Mutating a nanobody against a rhamnogalacturonan lyase domain-containing protein

The starting design is a 120-residue nanobody modelled against strands and loops of its target, a rhamnogalacturonan lyase domain-containing protein from Planctomycetota.

Starting design: QVQLQESGGGLVQAGGSLRLSCAASGSDFEYYRMDWDRQAPGKQRELVATIIGKRFTYYADSVKGRFTISRDNAKNTVYLQMNSLKPEDTAVYYCNASYHDDDDDILQYWGQGTQVTVSS

Target: MRLLPASLTLAAAGLSTAAAVWGPLPRHAGPPPPVLHEIAETGSVSGRVTFAATRPRQPIIIYLERQGGELDAPRPAALVIRQKGASFTPSFAVLVAGQEVVFENDEDRDIDHNVYTLGSEERDFGIFSPGKSVRHTFSEPGEFSLYCSIHKLMDGKLFVAPSRAWSEVAQDGTFAIRDIPPGSYTLKTYQKARRFRDAAQPVAVSAGKESTVTVELAR

Backbone model:
């Protein structure tokens, strides 16, 4: 029996939250021109992904790496991943490096769960009973696979983005990453189909401008 | 397509040891989650041991401390070292492989099983 991916709905919600992190500046004595602070400090990247073969069914993430540094940003609230019915919910999510995750056993019955993560580091969070949770912070970017060693077909995936500068690729192939400080970046993809190589290409961000790119997922 | 073939079963006295092997055909062995399950007469099949990645292992409580799962990716083989065997360990032991295909669907393959009989 194949599991249907339920994570698409939750991943879309996560994308919208990340784009809106930087609220307006506090007021000063006398109003500042409202346009100067927001427009002058950031730009955006948008575009379309094209495919040299059948598009993958799993999520495709576009993200930026700043050449020579990290982006300054408040970390998002902790991501909750629930375990019930031999499933992780969501079964796929994007975290920002330094964001906390909470793994909860959300069972209504006396059913234990384990969380084991495999990626650039391996970690066994142990077995815990209904109503219990464990917390962790992933500081290193990259992919982490989630397993429950008790339940044979229970797994999930996390992508830890290096910063808030990421977007999921929409069904029509488009993406947008907003509120990015000016500078030189490498645009990269994350996706899991082995028939494709993930892309990496330079992109420059200019204050008050949208940089438009096309990204090909090649064989 | 993955084919799994178990070997190493047999008759052994209580307190003895056996080592089961499961040879996998096909490519991509290193991406498989490998399990050993067992089914005793009149009972449901149960998970015995799991190996994920290079070294993460899980054991059912009934075998913890007595059984060891391991894998050799160069030989496309997973092993179950069974020590301090008890008559309750008598069962057909099955190898199972699970992995994600190129579209991230979970695929699962089973071997035909090998009989382990532990006499008192």
């Amino acid at each position: 029996m194949r599991l249907l991916p339920a994570s698409l709905t939750l991943a879309a919600a996560g994308l919208s939250t990340a784009a809106a992190v930087w609220g307006p500046l506090p007021r000063h004595a006398g109003p500042p021109p409202p346009v100067l602070h927001e427009i002058a400090e950031t730009g955006s990247v948008s575009g379309r992904v094209t495919f040299a073969a059948t598009r993958p069914r799993q999520p495709i993430i576009i993200y930026l790496e700043r050449q020579g540094g990290e982006l300054d940003a408040p970390r998002p609230a902790a991501l909750v991943i629930r375990q019930k019915g031999a499933s992780f919910t969501p079964s796929f999510a994007v975290l920002v490096a330094g964001q906390e995750v909470v793994f909860e056993n959300d069972e209504d019955r006396d059913i234990d769960h384990n969380v084991y993560t495999l990626g650039s580091e391996e970690r066994d969070f142990g077995i815990f009973s209904p109503g219990k949770s464990v917390r962790h912070t992933f500081s290193e970017p990259g992919e982490f696979s989630l397993y429950c060693s008790i339940h044979k077909l229970m797994d999930g995936k996390l992508f830890v983005a290096p910063s808030r500068a990421w977007s999921e690729v929409a069904q029509d192939g488009t993406f947008a990453i907003r509120d990015i400080p000016p500078g030189s970046y490498t645009l990269k993809t994350y996706q899991k189909a082995r028939r494709f190589r993930d892309a990496a290409q330079p992109v420059a961000v200019s204050a008050g401008k949208e940089s438009t790119v096309t990204v090909e997922l090649a064989r | 397509q993955v084919q799994l073939q178990e070997s190493g079963g047999g008759l052994v006295q209580a307190g003895g040891s056996l080592r089961l092997s499961c040879a996998a055909s096909g490519s991509d062995f290193e991406y498989y989650r490998m399990d050993w399950d067992r089914q005793a007469p009149g009972k449901q099949r149960e998970l015995v041991a799991t190996i994920i990645g290079k070294r993460f292992t899980y054991y059912a409580d009934s075998v913890k401390g007595r059984f060891t799962i391991s894998r050799d990716n160069a030989k496309n083989t997973v092993y179950l070292q069974m020590n301090s065997l008890k008559p309750e360990d008598t069962a057909v032991y099955y190898c199972n492989a699970s992995y994600h295909d190129d579209d991230d669907d979970i695929l699962q393959y089973w071997g035909q099983g090998t009989q382990v009989t532990v006499s008192s």

Numbering is sequential along each chain and follows no antibody scheme. The binder's D35 and D37 form salt bridges with target K152. In CDR2, I52 rests on target Y147, F56 on Y116 and D124, and Y58 on S149. In CDR3, D102 and D103 pair with target R195 and D105 with R57, while H100 hydrogen-bonds to D155 and I106 lies against L153.

All structures and outcomes here are computed predictions, not measurements. Each design is made from the template, the best design so far, and compared with it.

Q: Does G53L enhance predicted binding to the target?

A: No, predicted binding is essentially unaltered. This CDR2 glycine only grazes target L118, whereas leucine settles against it. Binder F56 meanwhile trades target D124 for E122. The added nonpolar contact brings no clear benefit, and the template stays.

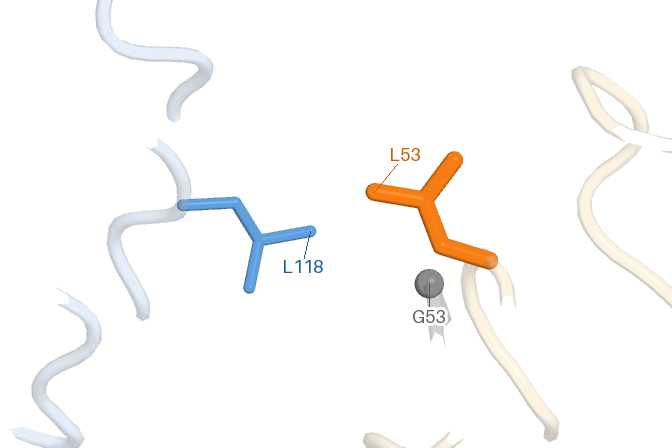
G53L beside target L118, with the old side chain gray, the new one orange and target residues blue. In every panel, a dashed line is a polar contact in that particular model; the discussion ignores those that don't recur across predictions.

Q: F56N with I106P: good idea or bad idea for binding?

A: Bad idea; predicted binding drops. The binder can no longer be placed reliably. Asparagine lacks the ring that lies on target Y116 and D124, and proline constrains CDR3 where it meets target L153. Either change could be responsible.

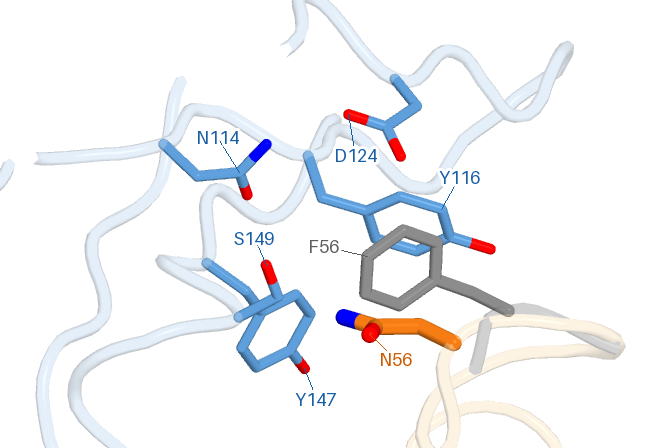
The F56N site with target N114, Y116, D124, Y147 and S149.

Q: Is D102W worth pursuing for binding?

A: No, it is predicted to bind worse. The CDR3 aspartate hydrogen-bonds to the backbone of target R194 and R195 and pairs with the charge of R195. A bulky, neutral tryptophan probably suits this basic loop poorly, though its pose is too uncertain to interpret.

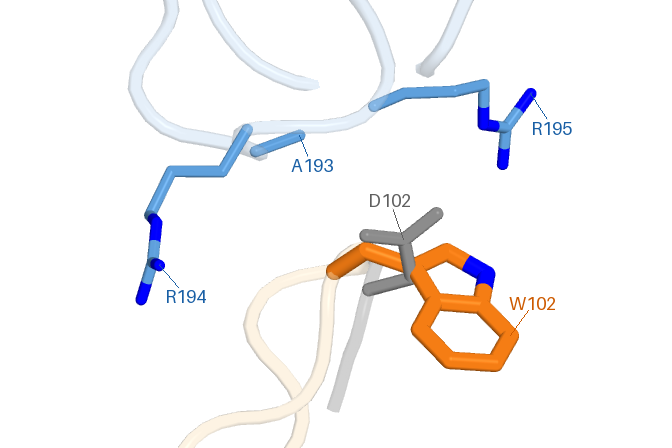
The D102W site with target A193, R194 and R195.

Q: Does predicted binding rise after R33A and D102L?

A: No, it is expected to fall. No dependable pose emerges. Leucine, like tryptophan, removes the carboxylate that grips target R194 and R195. However, alanine also removes a CDR1 arginine that brushes target C148, S149, H151 and K152, so the cause cannot be separated.

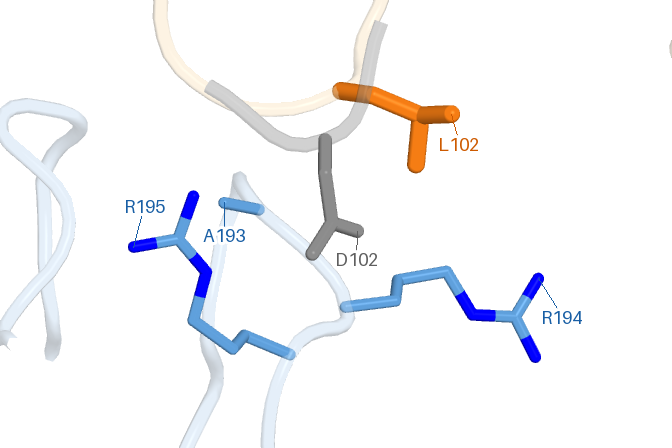
The D102L site with target A193, R194 and R195.

Q: Does D105Q enhance predicted binding?

A: No, predicted binding is about the same. Neutral glutamine gives up this CDR3 position's salt bridge with target R57 and finds no lasting partner, which suggests that the bridge is dispensable. The template keeps D105.

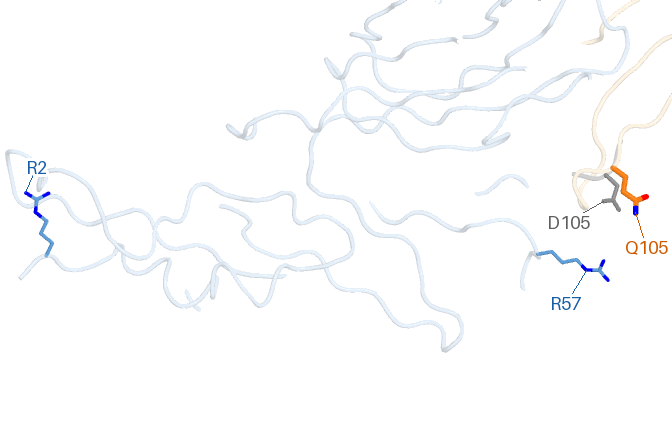
D105Q with target R2 and R57.

Q: D28Y: good idea or bad idea for binding?

A: Neither, really. Modelled binding holds steady. The CDR1 aspartate hardly reaches target R194, while tyrosine lies against it. The extra packing may merely make up for lost charge attraction, and the mutation is not kept.

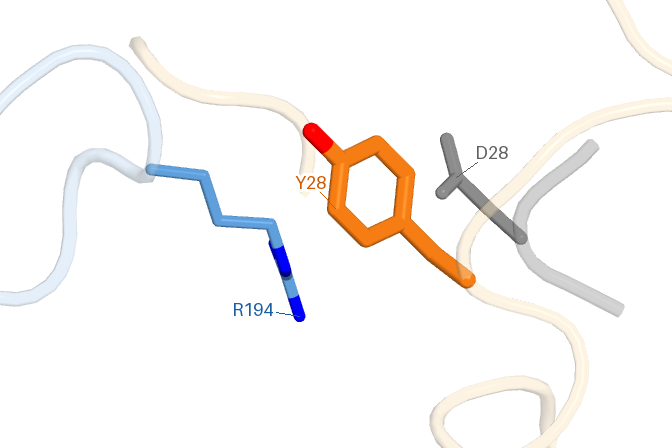
D28Y beside target R194.

Q: Is F56H worth pursuing for binding?

A: Yes, it is predicted to bind far better. Histidine preserves the ring contact with target Y116 and D124 and adds a hydrogen bond to S149. Binder R33 and T50 also settle against target S149, and R33 bonds to the backbone of H151. A compact, polar ring seems to suit this partly aromatic, partly polar patch. This design becomes the template.

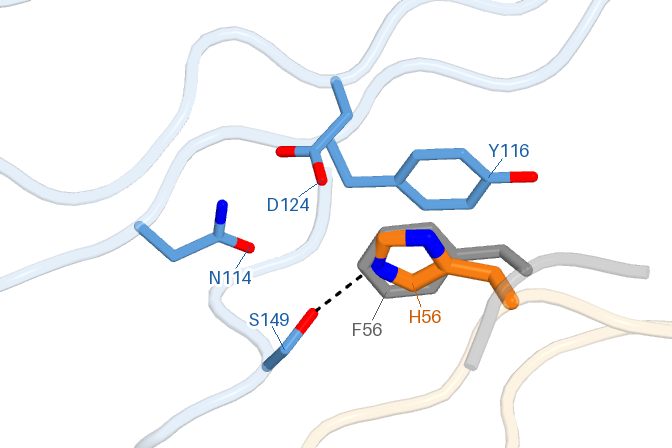
F56H with target N114, Y116, D124 and S149.

Q: Does predicted binding rise after H56N and Q108E?

A: No, it is expected to fall sharply. Asparagine holds none of histidine's contacts with target Y116, D124 and S149, and binder Y58 leaves target I127. In CDR3, position 108 touches target L153 with either side chain. The contacts point toward the missing ring, although neither mutation is tested alone.

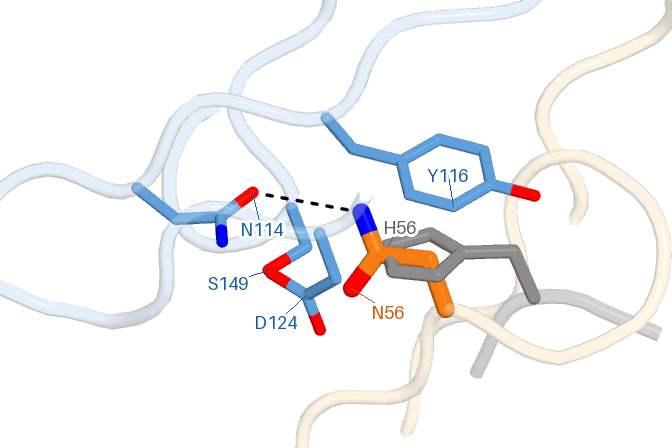
H56N with target N114, Y116, D124 and S149.

Q: Does H56Y enhance predicted binding?

A: No, it greatly reduces predicted binding. Tyrosine still meets target Y116 but loses D124 and the hydrogen bond to S149. A ring alone appears insufficient, and the longer tyrosine probably cannot place its polar group where histidine does.

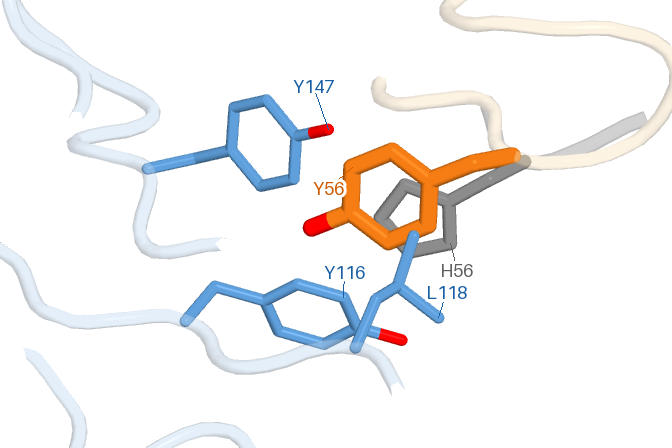
H56Y with target Y116, L118 and Y147, the old binder overlaid on the new pose.

Q: K54P: good idea or bad idea for binding?

A: Good idea; predicted affinity rises. The CDR2 lysine has no stable partner, and proline only skims target Y116, L118 and E122, so direct contact explains little. Proline may instead steady the loop, where binder H56 switches its hydrogen bond from target S149 to N114. Binder D102 swaps packing for a bond between backbones at target R194, and binder D28 loses a salt bridge there. K54P joins F56H in the template.

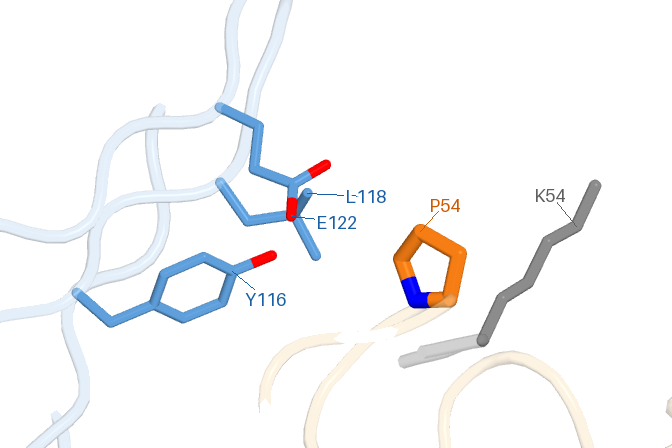
K54P with target Y116, L118 and E122.

Q: Is R33F with H56I worth pursuing for binding?

A: No, it is predicted to bind far worse. Binder R33 hydrogen-bonds to the backbone of target C148, S149 and H151, whereas phenylalanine simply leans on Y147. Isoleucine touches target Y116 and S149 but cannot keep the bond to N114, and the binder shifts. Lost hydrogen bonding at either position could explain the decline.

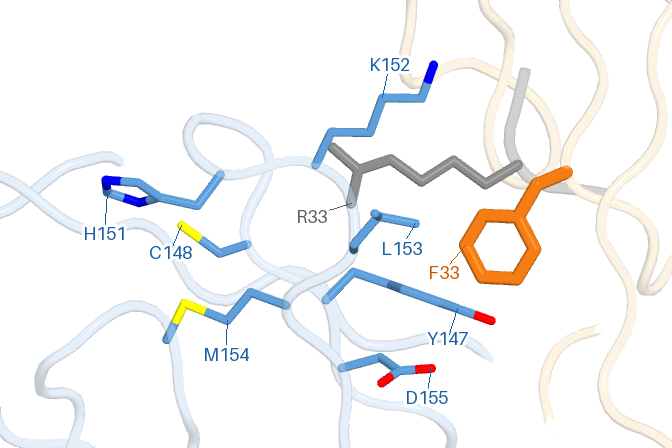
R33F with target residues including Y147, C148, H151 and K152.

Q: Does predicted binding rise after D103H?

A: No, it is expected to fall steeply. Histidine touches and hydrogen-bonds to target R195, and a backbone hydrogen bond forms with target Q58, but the salt bridge to R195 disappears. Binder H56 also returns from target N114 to S149. Negative charge seems to matter more here than added contact.

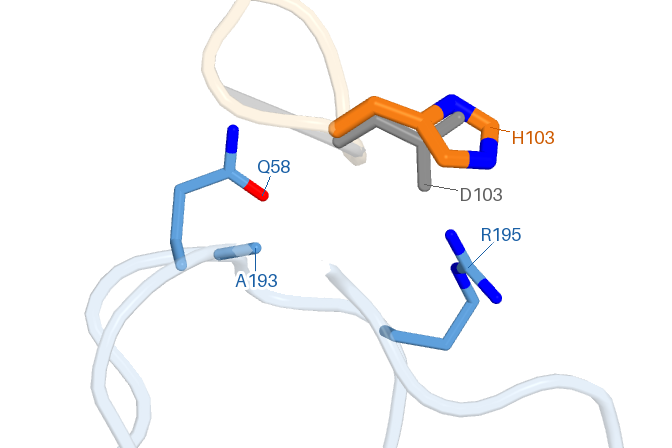
D103H with target Q58, A193 and R195.

Q: Do Y32V and S98V together enhance predicted binding?

A: No, predicted binding hardly changes. Position 32 in CDR1 has no consistent target contact before or after. In CDR3, V98 presses on target L153, which serine only brushes. Binder N96 gains a hydrogen bond to target K152, but binder H100 loses its packing against target D155. Neither mutation is carried forward from this design.

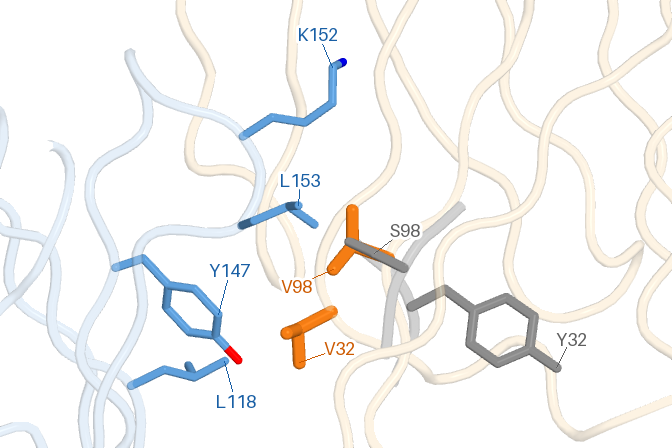
S98V and Y32V with target L118, Y147, K152 and L153.

Q: T50R: good idea or bad idea for binding?

A: Bad idea; predicted binding drops a long way. The small CDR2 threonine fits against target S149. Arginine bonds to that residue's backbone but brings a positive charge up against target K152. Binder R33 loses its hold on target S149, and H56 its bond to N114. Repulsion and crowding are plausible causes.

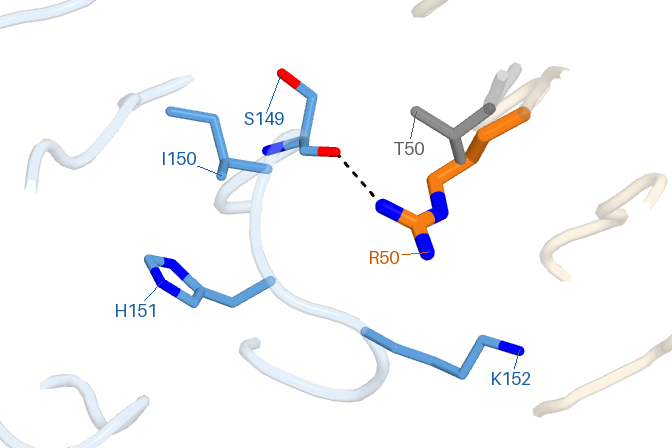
T50R with target S149, I150, H151 and K152.

Q: Is S98V alone worth pursuing for binding?

A: No, it is predicted to bind far worse. Valine again makes firmer contact with target L153, but the pose moves and binder R33 loses its bonds to the backbone of target C148 and S149. Since S98V is tolerated alongside Y32V, its effect appears to depend on position 32.

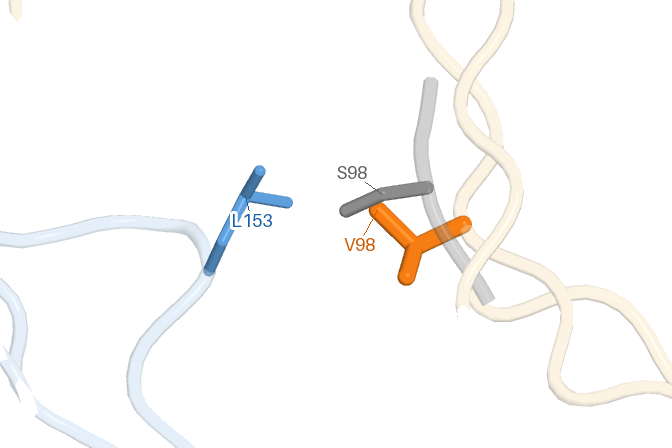
S98V beside target L153.

Q: Does predicted binding rise after Y32V and Q108E?

A: Yes, it is expected to rise. V32 rests on target Y147, where tyrosine has no lasting contact, while E108 lets go of target L153. Binder S98 and H100 now meet that leucine, and N96 bonds to target K152, although binder D104 loses packing against target K192 and A193. Neither mutation can be credited alone, and both enter the template.

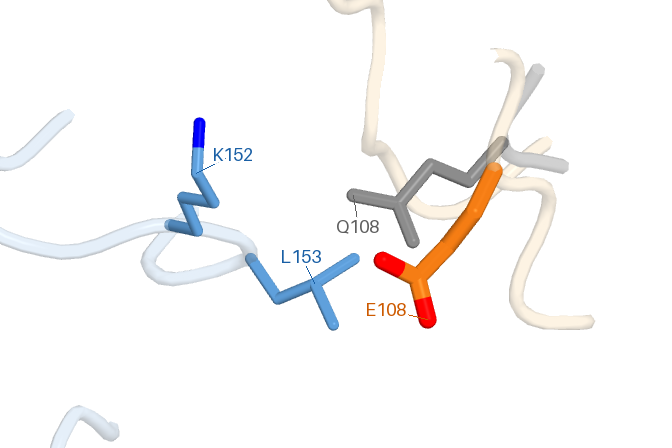
Q108E with target K152 and L153.

The best design overall carries Y32V, K54P, F56H and Q108E. It is predicted to bind far better than the start, with a confidently modelled interface.

Final design: QVQLQESGGGLVQAGGSLRLSCAASGSDFEYVRMDWDRQAPGKQRELVATIIGPRHTYYADSVKGRFTISRDNAKNTVYLQMNSLKPEDTAVYYCNASYHDDDDDILEYWGQGTQVTVSS

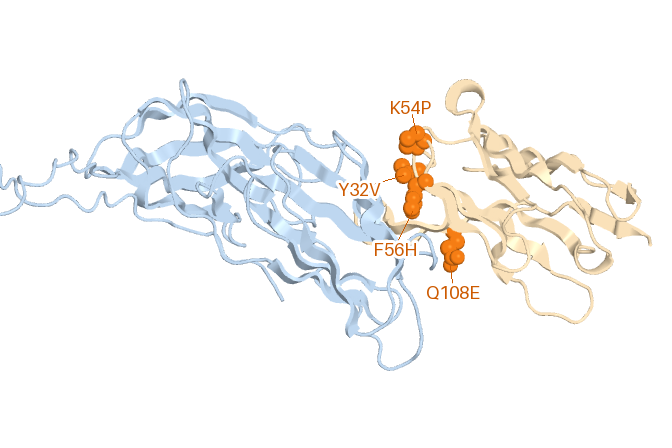
The whole final complex, with the target pale blue, the binder pale orange and the side chains that differ from the start as orange spheres.

The predictions favor a binder that surrounds the target loop from C148 to L153 with well-placed polar groups. Binder R33 bonds to its backbone, a small T50 sits by S149, and D35, D37 and N96 engage K152, while binder I52, Y58 and I106 supply packing. On the adjoining strands, they favor histidine at binder position 56, a compact ring that can both lie on target Y116 and hydrogen-bond nearby, along with proline at 54. Valine at 32 and glutamate at 108 are favored as a pair. Opposite target R194 and R195, aspartates at binder positions 102 and 103 are preferred, whereas the charge at 105 appears optional.

The predictions argue against replacing H56, removing the acids at 102 or 103, placing a large positive side chain near target K152, or introducing V98 while the binder retains Y32. Extra packing alone, as at binder positions 28 and 53, brings no clear predicted gain.